# Nanobody recognition of a helix-turn-helix regulator

An aspartate ends the target's sequence, placing a negative charge in a loop beside an otherwise helical binding site. The target is a helix-turn-helix transcriptional regulator from Alphaproteobacteria, or possibly one domain of it. All structures and binding effects here were computed, and would need testing by experiment.

Target: MDEHAREERARAARMLFAANLRRLRRDRGLTQEGLSLESGLRQSYLSEIEAGKRNVSIDNIGVLAHALGVTIGRLFD

Starting nanobody: QVKLQESGGGLVQPGGSLRLSCASSVPDFKNNALGWYRQAPGKQRELVAGITRAGATFYADSVKGRFTISRDDAKNTVFLQMNSLTTEDTAVYYCNAFSVTRSGANEYWGQGTQVTVSS

Predicted structure:
Amino acid sequence: MDEHAREERARAARMLFAANLRRLRRDRGLTQEGLSLESGLRQSYLSEIEAGKRNVSIDNIGVLAHALGVTIGRLFD
Amino acid sequence: QVKLQESGGGLVQPGGSLRLSCASSVPDFKNNALGWYRQAPGKQRELVAGITRAGATFYADSVKGRFTISRDDAKNTVFLQMNSLTTEDTAVYYCNAFSVTRSGANEYWGQGTQVTVSS
């Protein structure tokens, strides 16, 4: 896999995750500040995740799923 | 056999609109994430828009506010509404479907439809 194909796949994955996170957060009526309080993650970090700019660790994916009351799989639907 | 087939491309003047459609025979369409990519002459293919199987949408910065992706799972079709077109939107547009099952990941690409924005 060449470098461009790798970057394309990584970007698509970040954008997909970001879109599902934003939808789940909004479905629960949470602001980014509200999710920051529920998850213990900084609001600036959540903002960058939802913009598709962050490579989110597996640990933080678990924390986000717990804070939203969903299975981890819901973040990848 | 072709699993994804794009249509609706063509020639349009700047400021105009086009609606792209992608008819699908991919297995289990509703469980696929769907996307539109484009490739301009001499450029690398880029992601334009995507829609998750849960219906969440995302867009490249260059098209936000002008393009809208949607899906009709009953008709196995994904759409791209393109408004306020500029010459920078000239490209071949490709439909993409992606899913992961217990047995692995499946990705499908259409053959593309040409969009040309010119006076």

Numbering runs sequentially along each chain, not by an antibody scheme. Initially, the binder's CDR2 loop met the target from Met15 to Arg23 and at Asp77. The framework engaged target His4 and Glu8, while CDR3's Glu107 paired with target Arg9.

## Trial 1: T52Y+A56F

T52Y+A56F made predicted binding much weaker. In CDR2, Thr52 had rested against target Leu16 and hydrogen-bonded to Asn20, while Ala56 lay against target Ala19 and Arg23. The variant could not be placed reliably, so crowding by the aromatic rings was only a plausible explanation.

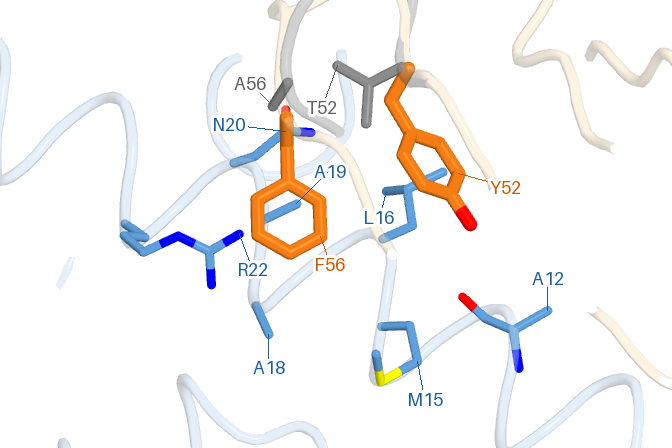
T52Y+A56F is laid onto the earlier pose near target Leu16, Ala19 and Asn20, with old side chains gray, new ones orange and target residues blue. In every panel, a dashed line is a polar contact in that particular model; the text follows the consensus of the predictions, so the two can differ.

## Trial 2: R53L+F58V

With R53L+F58V, predicted binding was far weaker. Binder Arg53 had formed a salt bridge with target Asp77, and binder Phe58 had covered target Met15, Leu16 and Ala19. No dependable pose emerged; losing either the charge or the broad nonpolar surface could have been responsible.

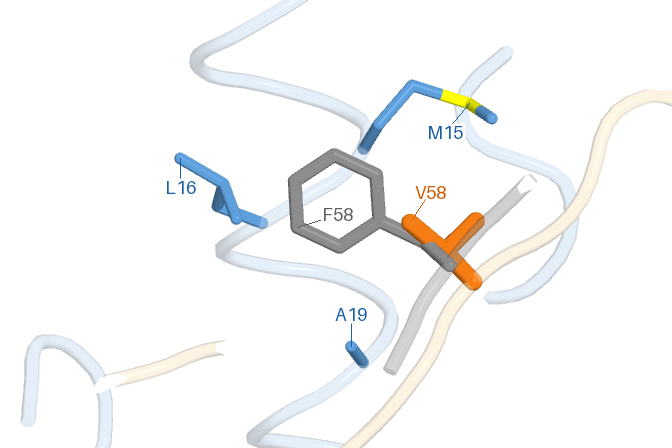
F58V is shown beside target Met15, Leu16 and Ala19.

## Trial 3: F98W

F98W strengthened predicted binding and was kept. At this CDR3 position, phenylalanine had made no lasting contact, whereas tryptophan grazed target Leu16. The larger ring may have reached that nonpolar surface more easily.

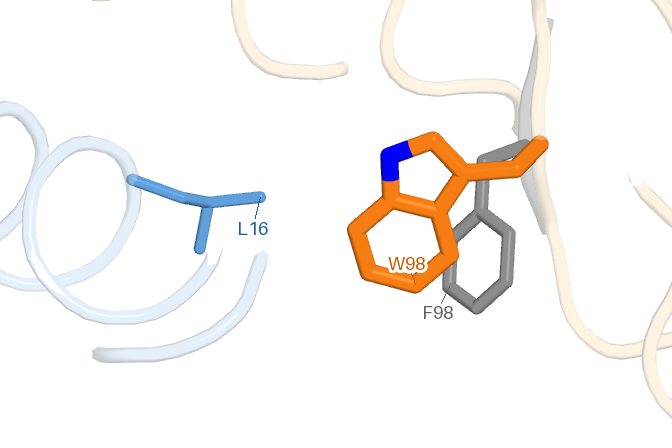
F98W is shown with target Leu16.

## Trial 4: D28L+T57M

Predicted binding was stronger with D28L+T57M, and both edits were carried forward. Position 28 in CDR1 had no persistent target contact before or after, and methionine at CDR2 position 57 merely brushed target Ala19, as threonine had. The contacts did not explain the gain.

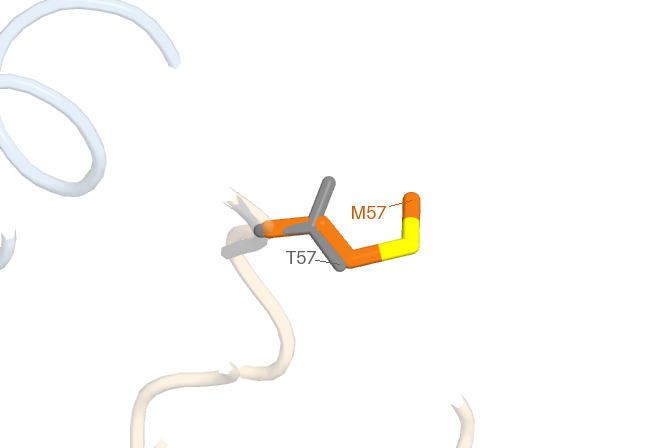
T57M is shown with no target residue close enough to draw.

## Trial 5: T52V+R53K

The pair T52V+R53K gave much weaker predicted binding. Binder Val52 touched target Leu16 and Asp77 but lacked threonine's hydrogen bond to Asn20. Binder Lys53, though still positive, met target Asp77 without a salt bridge. The binder's Phe58 also lost contact with target Leu16.

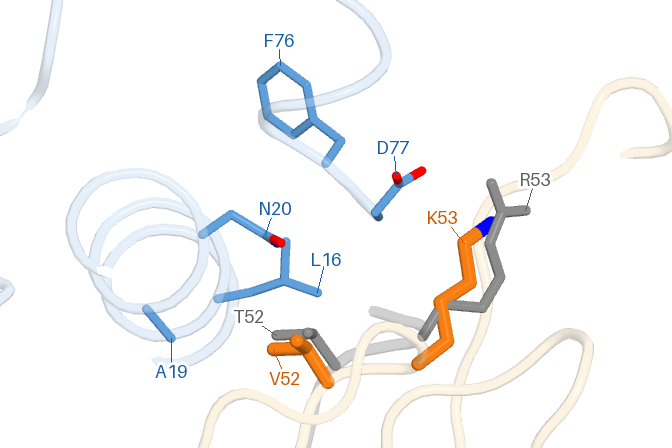
T52V+R53K appears near target Leu16, Asn20 and Asp77.

## Trial 6: T52V

T52V alone weakened predicted binding. Valine resembles threonine in shape, but its methyl cannot replace the hydroxyl in a hydrogen bond. Contact with target Leu16 survived and contact with Asp77 appeared, so the missing bond to Asn20 was the likely cost. The steeper fall in the preceding trial suggested that R53K had added its own penalty.

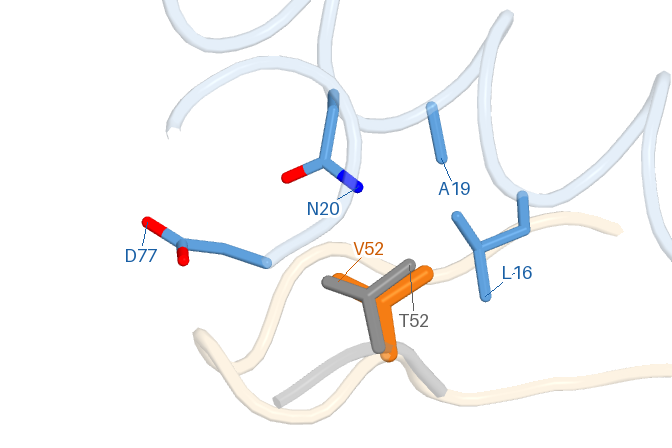
T52V appears with target Leu16, Ala19, Asn20 and Asp77.

## Trial 7: W98F+S99R

After W98F+S99R, predicted binding was weaker. In the best design so far, Trp98 lay against target Ala12 and Leu16; phenylalanine held neither. Binder position 99 made no stable contact as serine or arginine. The result agreed with tryptophan's earlier benefit, although S99R may also have contributed.

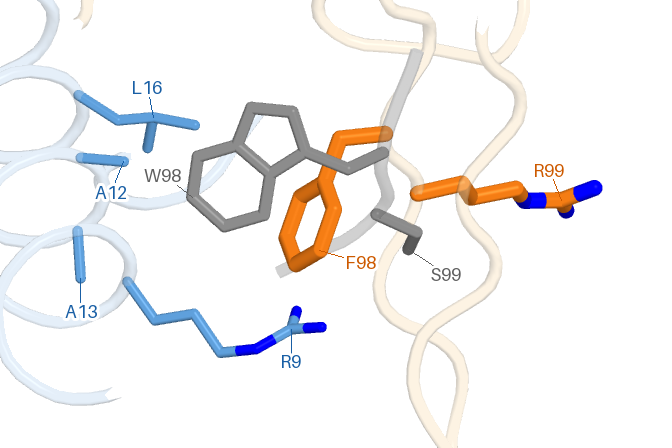
W98F+S99R is shown near target Arg9, Ala12, Ala13 and Leu16.

## Trial 8: A56G

A56G led to weaker predicted binding. Binder Ala56 had nestled against target Ala19 and Arg23, whereas glycine only skimmed them and Asn20. Removing the methyl probably loosened the fit and may have made CDR2 more flexible.

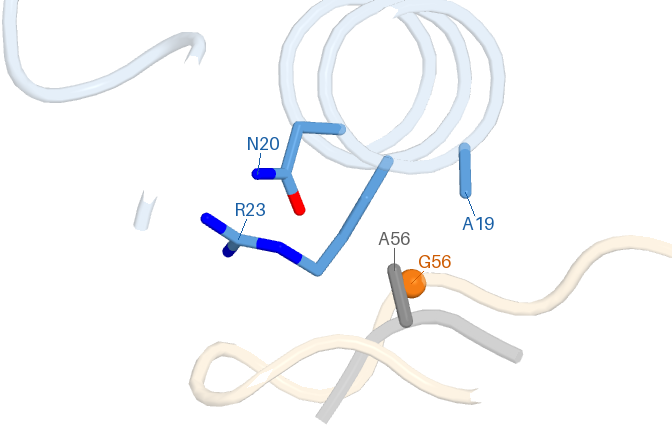
A56G is shown beside target Ala19, Asn20 and Arg23.

## Trial 9: V100Y

Predicted binding became stronger with V100Y, which was retained. In CDR3, valine had contacted only target Phe76. Tyrosine also reached target Ala13 and Leu16 and hydrogen-bonded to the Ala13 backbone. A ring tipped with a hydroxyl seemed well suited to nonpolar side chains bordering an accessible backbone group. Binder Trp98 meanwhile lost target Ala12, which framework Leu47 now touched.

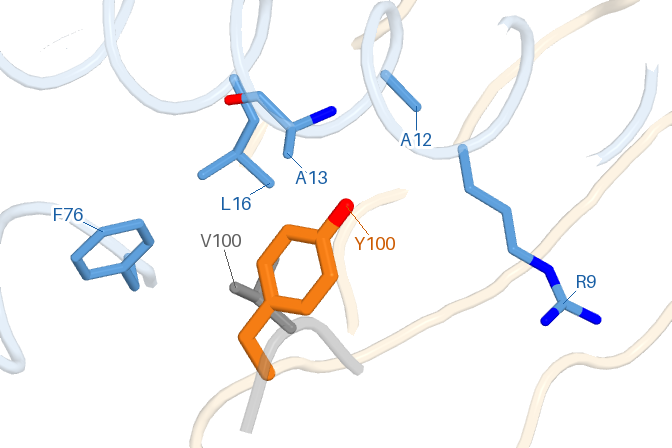
V100Y appears with target Ala13, Leu16 and Phe76.

## Trial 10: R53N

R53N left predicted binding far weaker. The shorter, neutral asparagine still touched target Asp77 but could not form a salt bridge, suggesting that proximity alone was insufficient. Hydrogen bonds from binder Arg45 to target His4 and from binder Tyr100 to target Ala13 also disappeared.

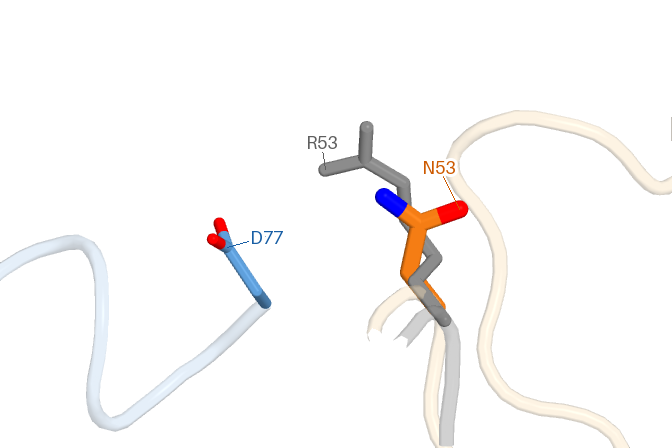
R53N is shown with target Asp77.

## Trial 11: A56Q

With A56Q, predicted binding weakened. Glutamine preserved the contacts with target Ala19 and Arg23, but binder Thr52 lost its hydrogen bond to target Asn20. Taken with the glycine result, this suggested a space best fitted by alanine.

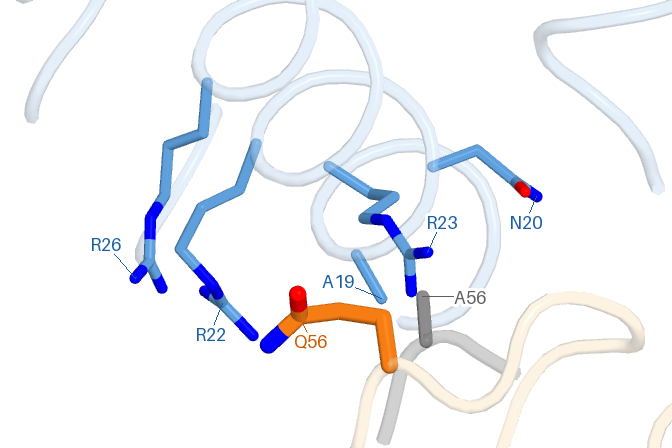
A56Q appears near target Ala19, Asn20 and Arg23.

## Trial 12: N31Y+R53S

N31Y+R53S produced much weaker predicted binding. Asn31 in CDR1 had made no consistent contact, whereas binder Arg53 had paired with target Asp77. Losing that salt bridge was the likelier cause, but the variant's pose was uncertain and N31Y was never tested alone.

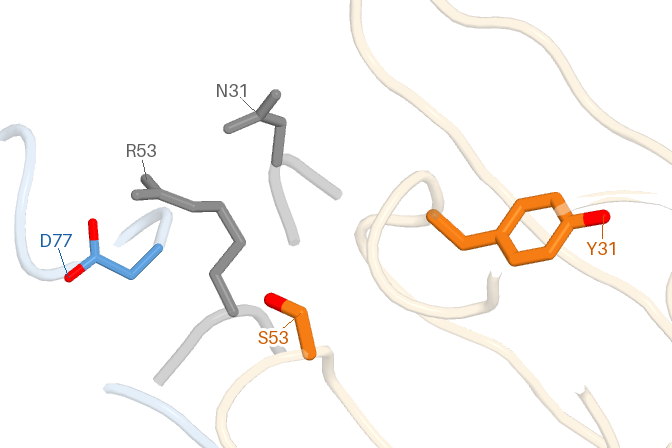
N31Y+R53S is shown with target Asp77.

## Trial 13: A54L+T101N

A54L+T101N gave stronger predicted binding and became the best design so far. Binder Leu54 kept alanine's backbone hydrogen bond to target Arg23 and added packing against Asn20, Leu24, Arg74 and Asp77. Binder Thr101 had touched target Gly73 and Phe76; asparagine gave up Phe76 but hydrogen-bonded to the Gly73 backbone and Asp77.

Fuller packing, new polar bonds or both apparently outweighed losses elsewhere, including the salt bridge from framework Arg45 to target Glu8.

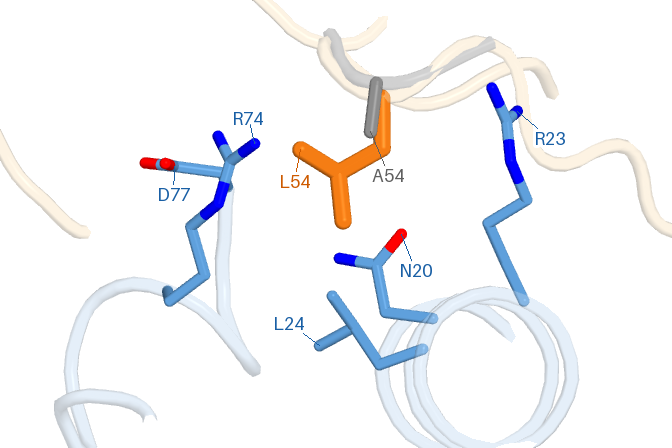
A54L appears among target Asn20, Arg23, Leu24, Arg74 and Asp77.

## Trial 14: T52A+R53K

Predicted binding was weaker for T52A+R53K. Binder Ala52 made only glancing contacts, without the hydrogen bond to target Asn20, and lysine again formed no salt bridge with target Asp77. Neighbouring binder Leu54 lost much of its packing, suggesting that these CDR2 residues supported one another.

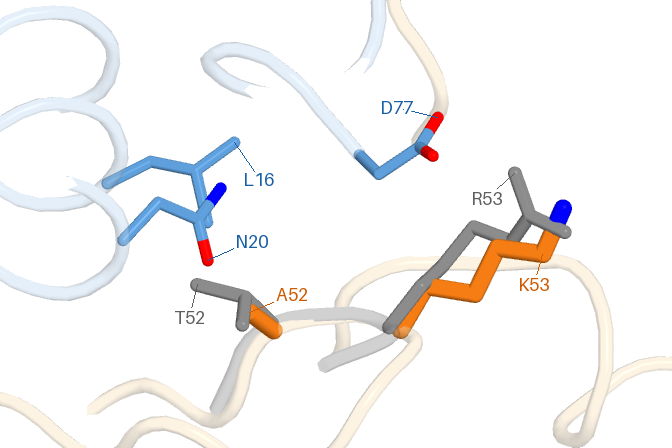
T52A+R53K is shown beside target Leu16, Asn20 and Asp77.

## Trial 15: Y100V

The reversal Y100V weakened predicted binding. Valine retained target Phe76 but lost Ala13 and Leu16, along with the backbone hydrogen bond. The salt bridge from framework Arg45 to target Glu8 returned, evidently without compensating.

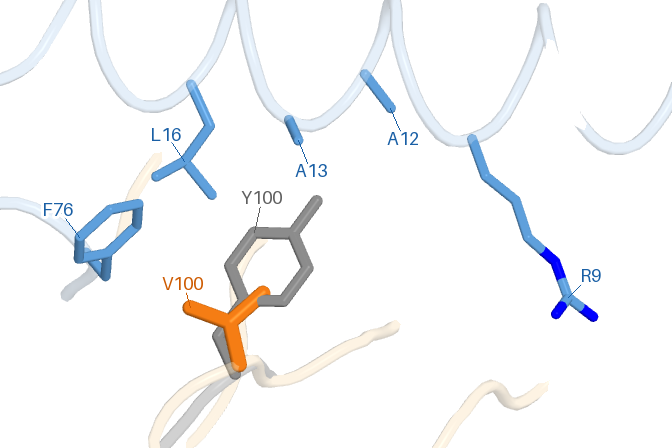
Y100V is shown near target Ala13, Leu16 and Phe76.

## Trial 16: L54R+F58W

L54R+F58W made predicted binding far weaker. Binder Arg54 gained a salt bridge to target Asp77, but lost leucine's packing against Asn20 and Leu24 and approached the positive Arg74. Binder Trp58 kept target Met15 while losing Leu16 and Ala19, and binder Thr52 lost its hydrogen bond. Charge repulsion and poorer packing were both plausible causes.

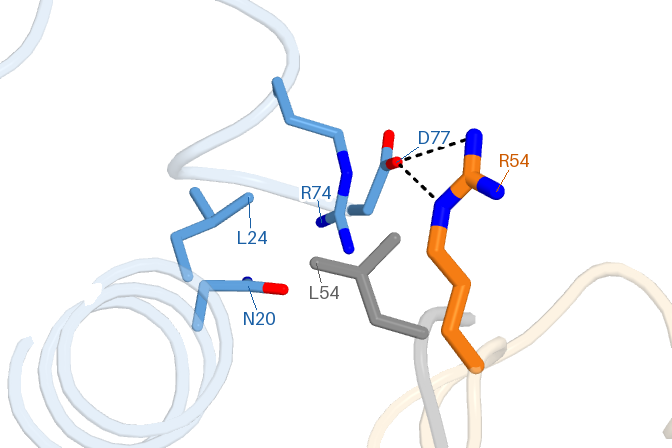
L54R appears with target Asn20, Leu24, Arg74 and Asp77.

## Trial 17: M57R

M57R left predicted binding essentially unchanged and was not adopted. Both methionine and arginine only grazed target Ala19, which probably explained why the added charge mattered little.

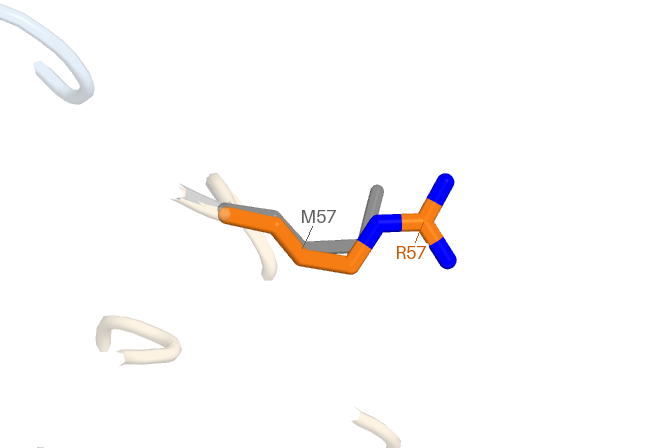
M57R is shown with no target residue near enough to draw.

## The resulting design

The best design overall came from trial 13 and carried D28L+A54L+T57M+F98W+V100Y+T101N. Its predicted binding was much stronger than the starting nanobody's, and its interface was modelled with confidence.

Final nanobody: QVKLQESGGGLVQPGGSLRLSCASSVPLFKNNALGWYRQAPGKQRELVAGITRLGAMFYADSVKGRFTISRDDAKNTVFLQMNSLTTEDTAVYYCNAWSYNRSGANEYWGQGTQVTVSS

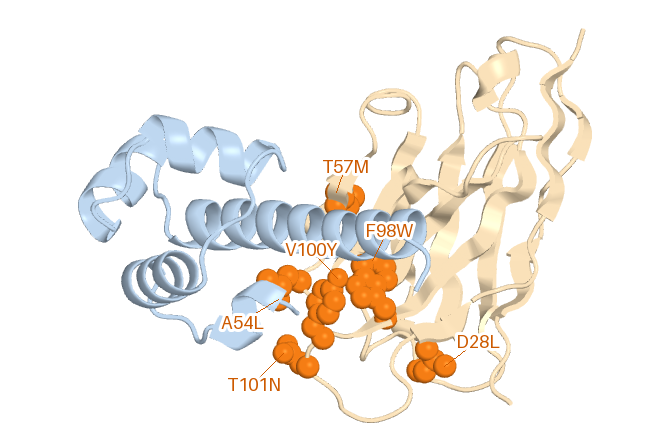
The whole final complex is shown with the target pale blue, the binder pale orange and the changed side chains as orange spheres.

## What this target wants from a binder

In CDR2, the predictions favored threonine at 52 to hydrogen-bond with target Asn20, arginine at 53 to pair with target Asp77, and a small alanine at 56 against target Ala19. They also favored binder Leu54 near target Leu24 and binder Phe58 across target Met15, Leu16 and Ala19, although those positions were edited only alongside others.

In CDR3, the predictions favored large aromatics near target Leu16: tryptophan at 98, and tyrosine at 100, which also bonded to the target's Ala13 backbone. Binder Asn101 supplied hydrogen bonds near the target's end, though its benefit was never isolated. Framework Gln44, Arg45 and Leu47 completed the interface but went untested.

The edits to avoid, according to the predictions, were those that removed the hydroxyl at binder position 52, replaced Arg53 even with lysine, enlarged or shrank Ala56, or trimmed the CDR3 aromatics. More tentatively, they disfavored a positive side chain beside target Arg74, even one that reached Asp77.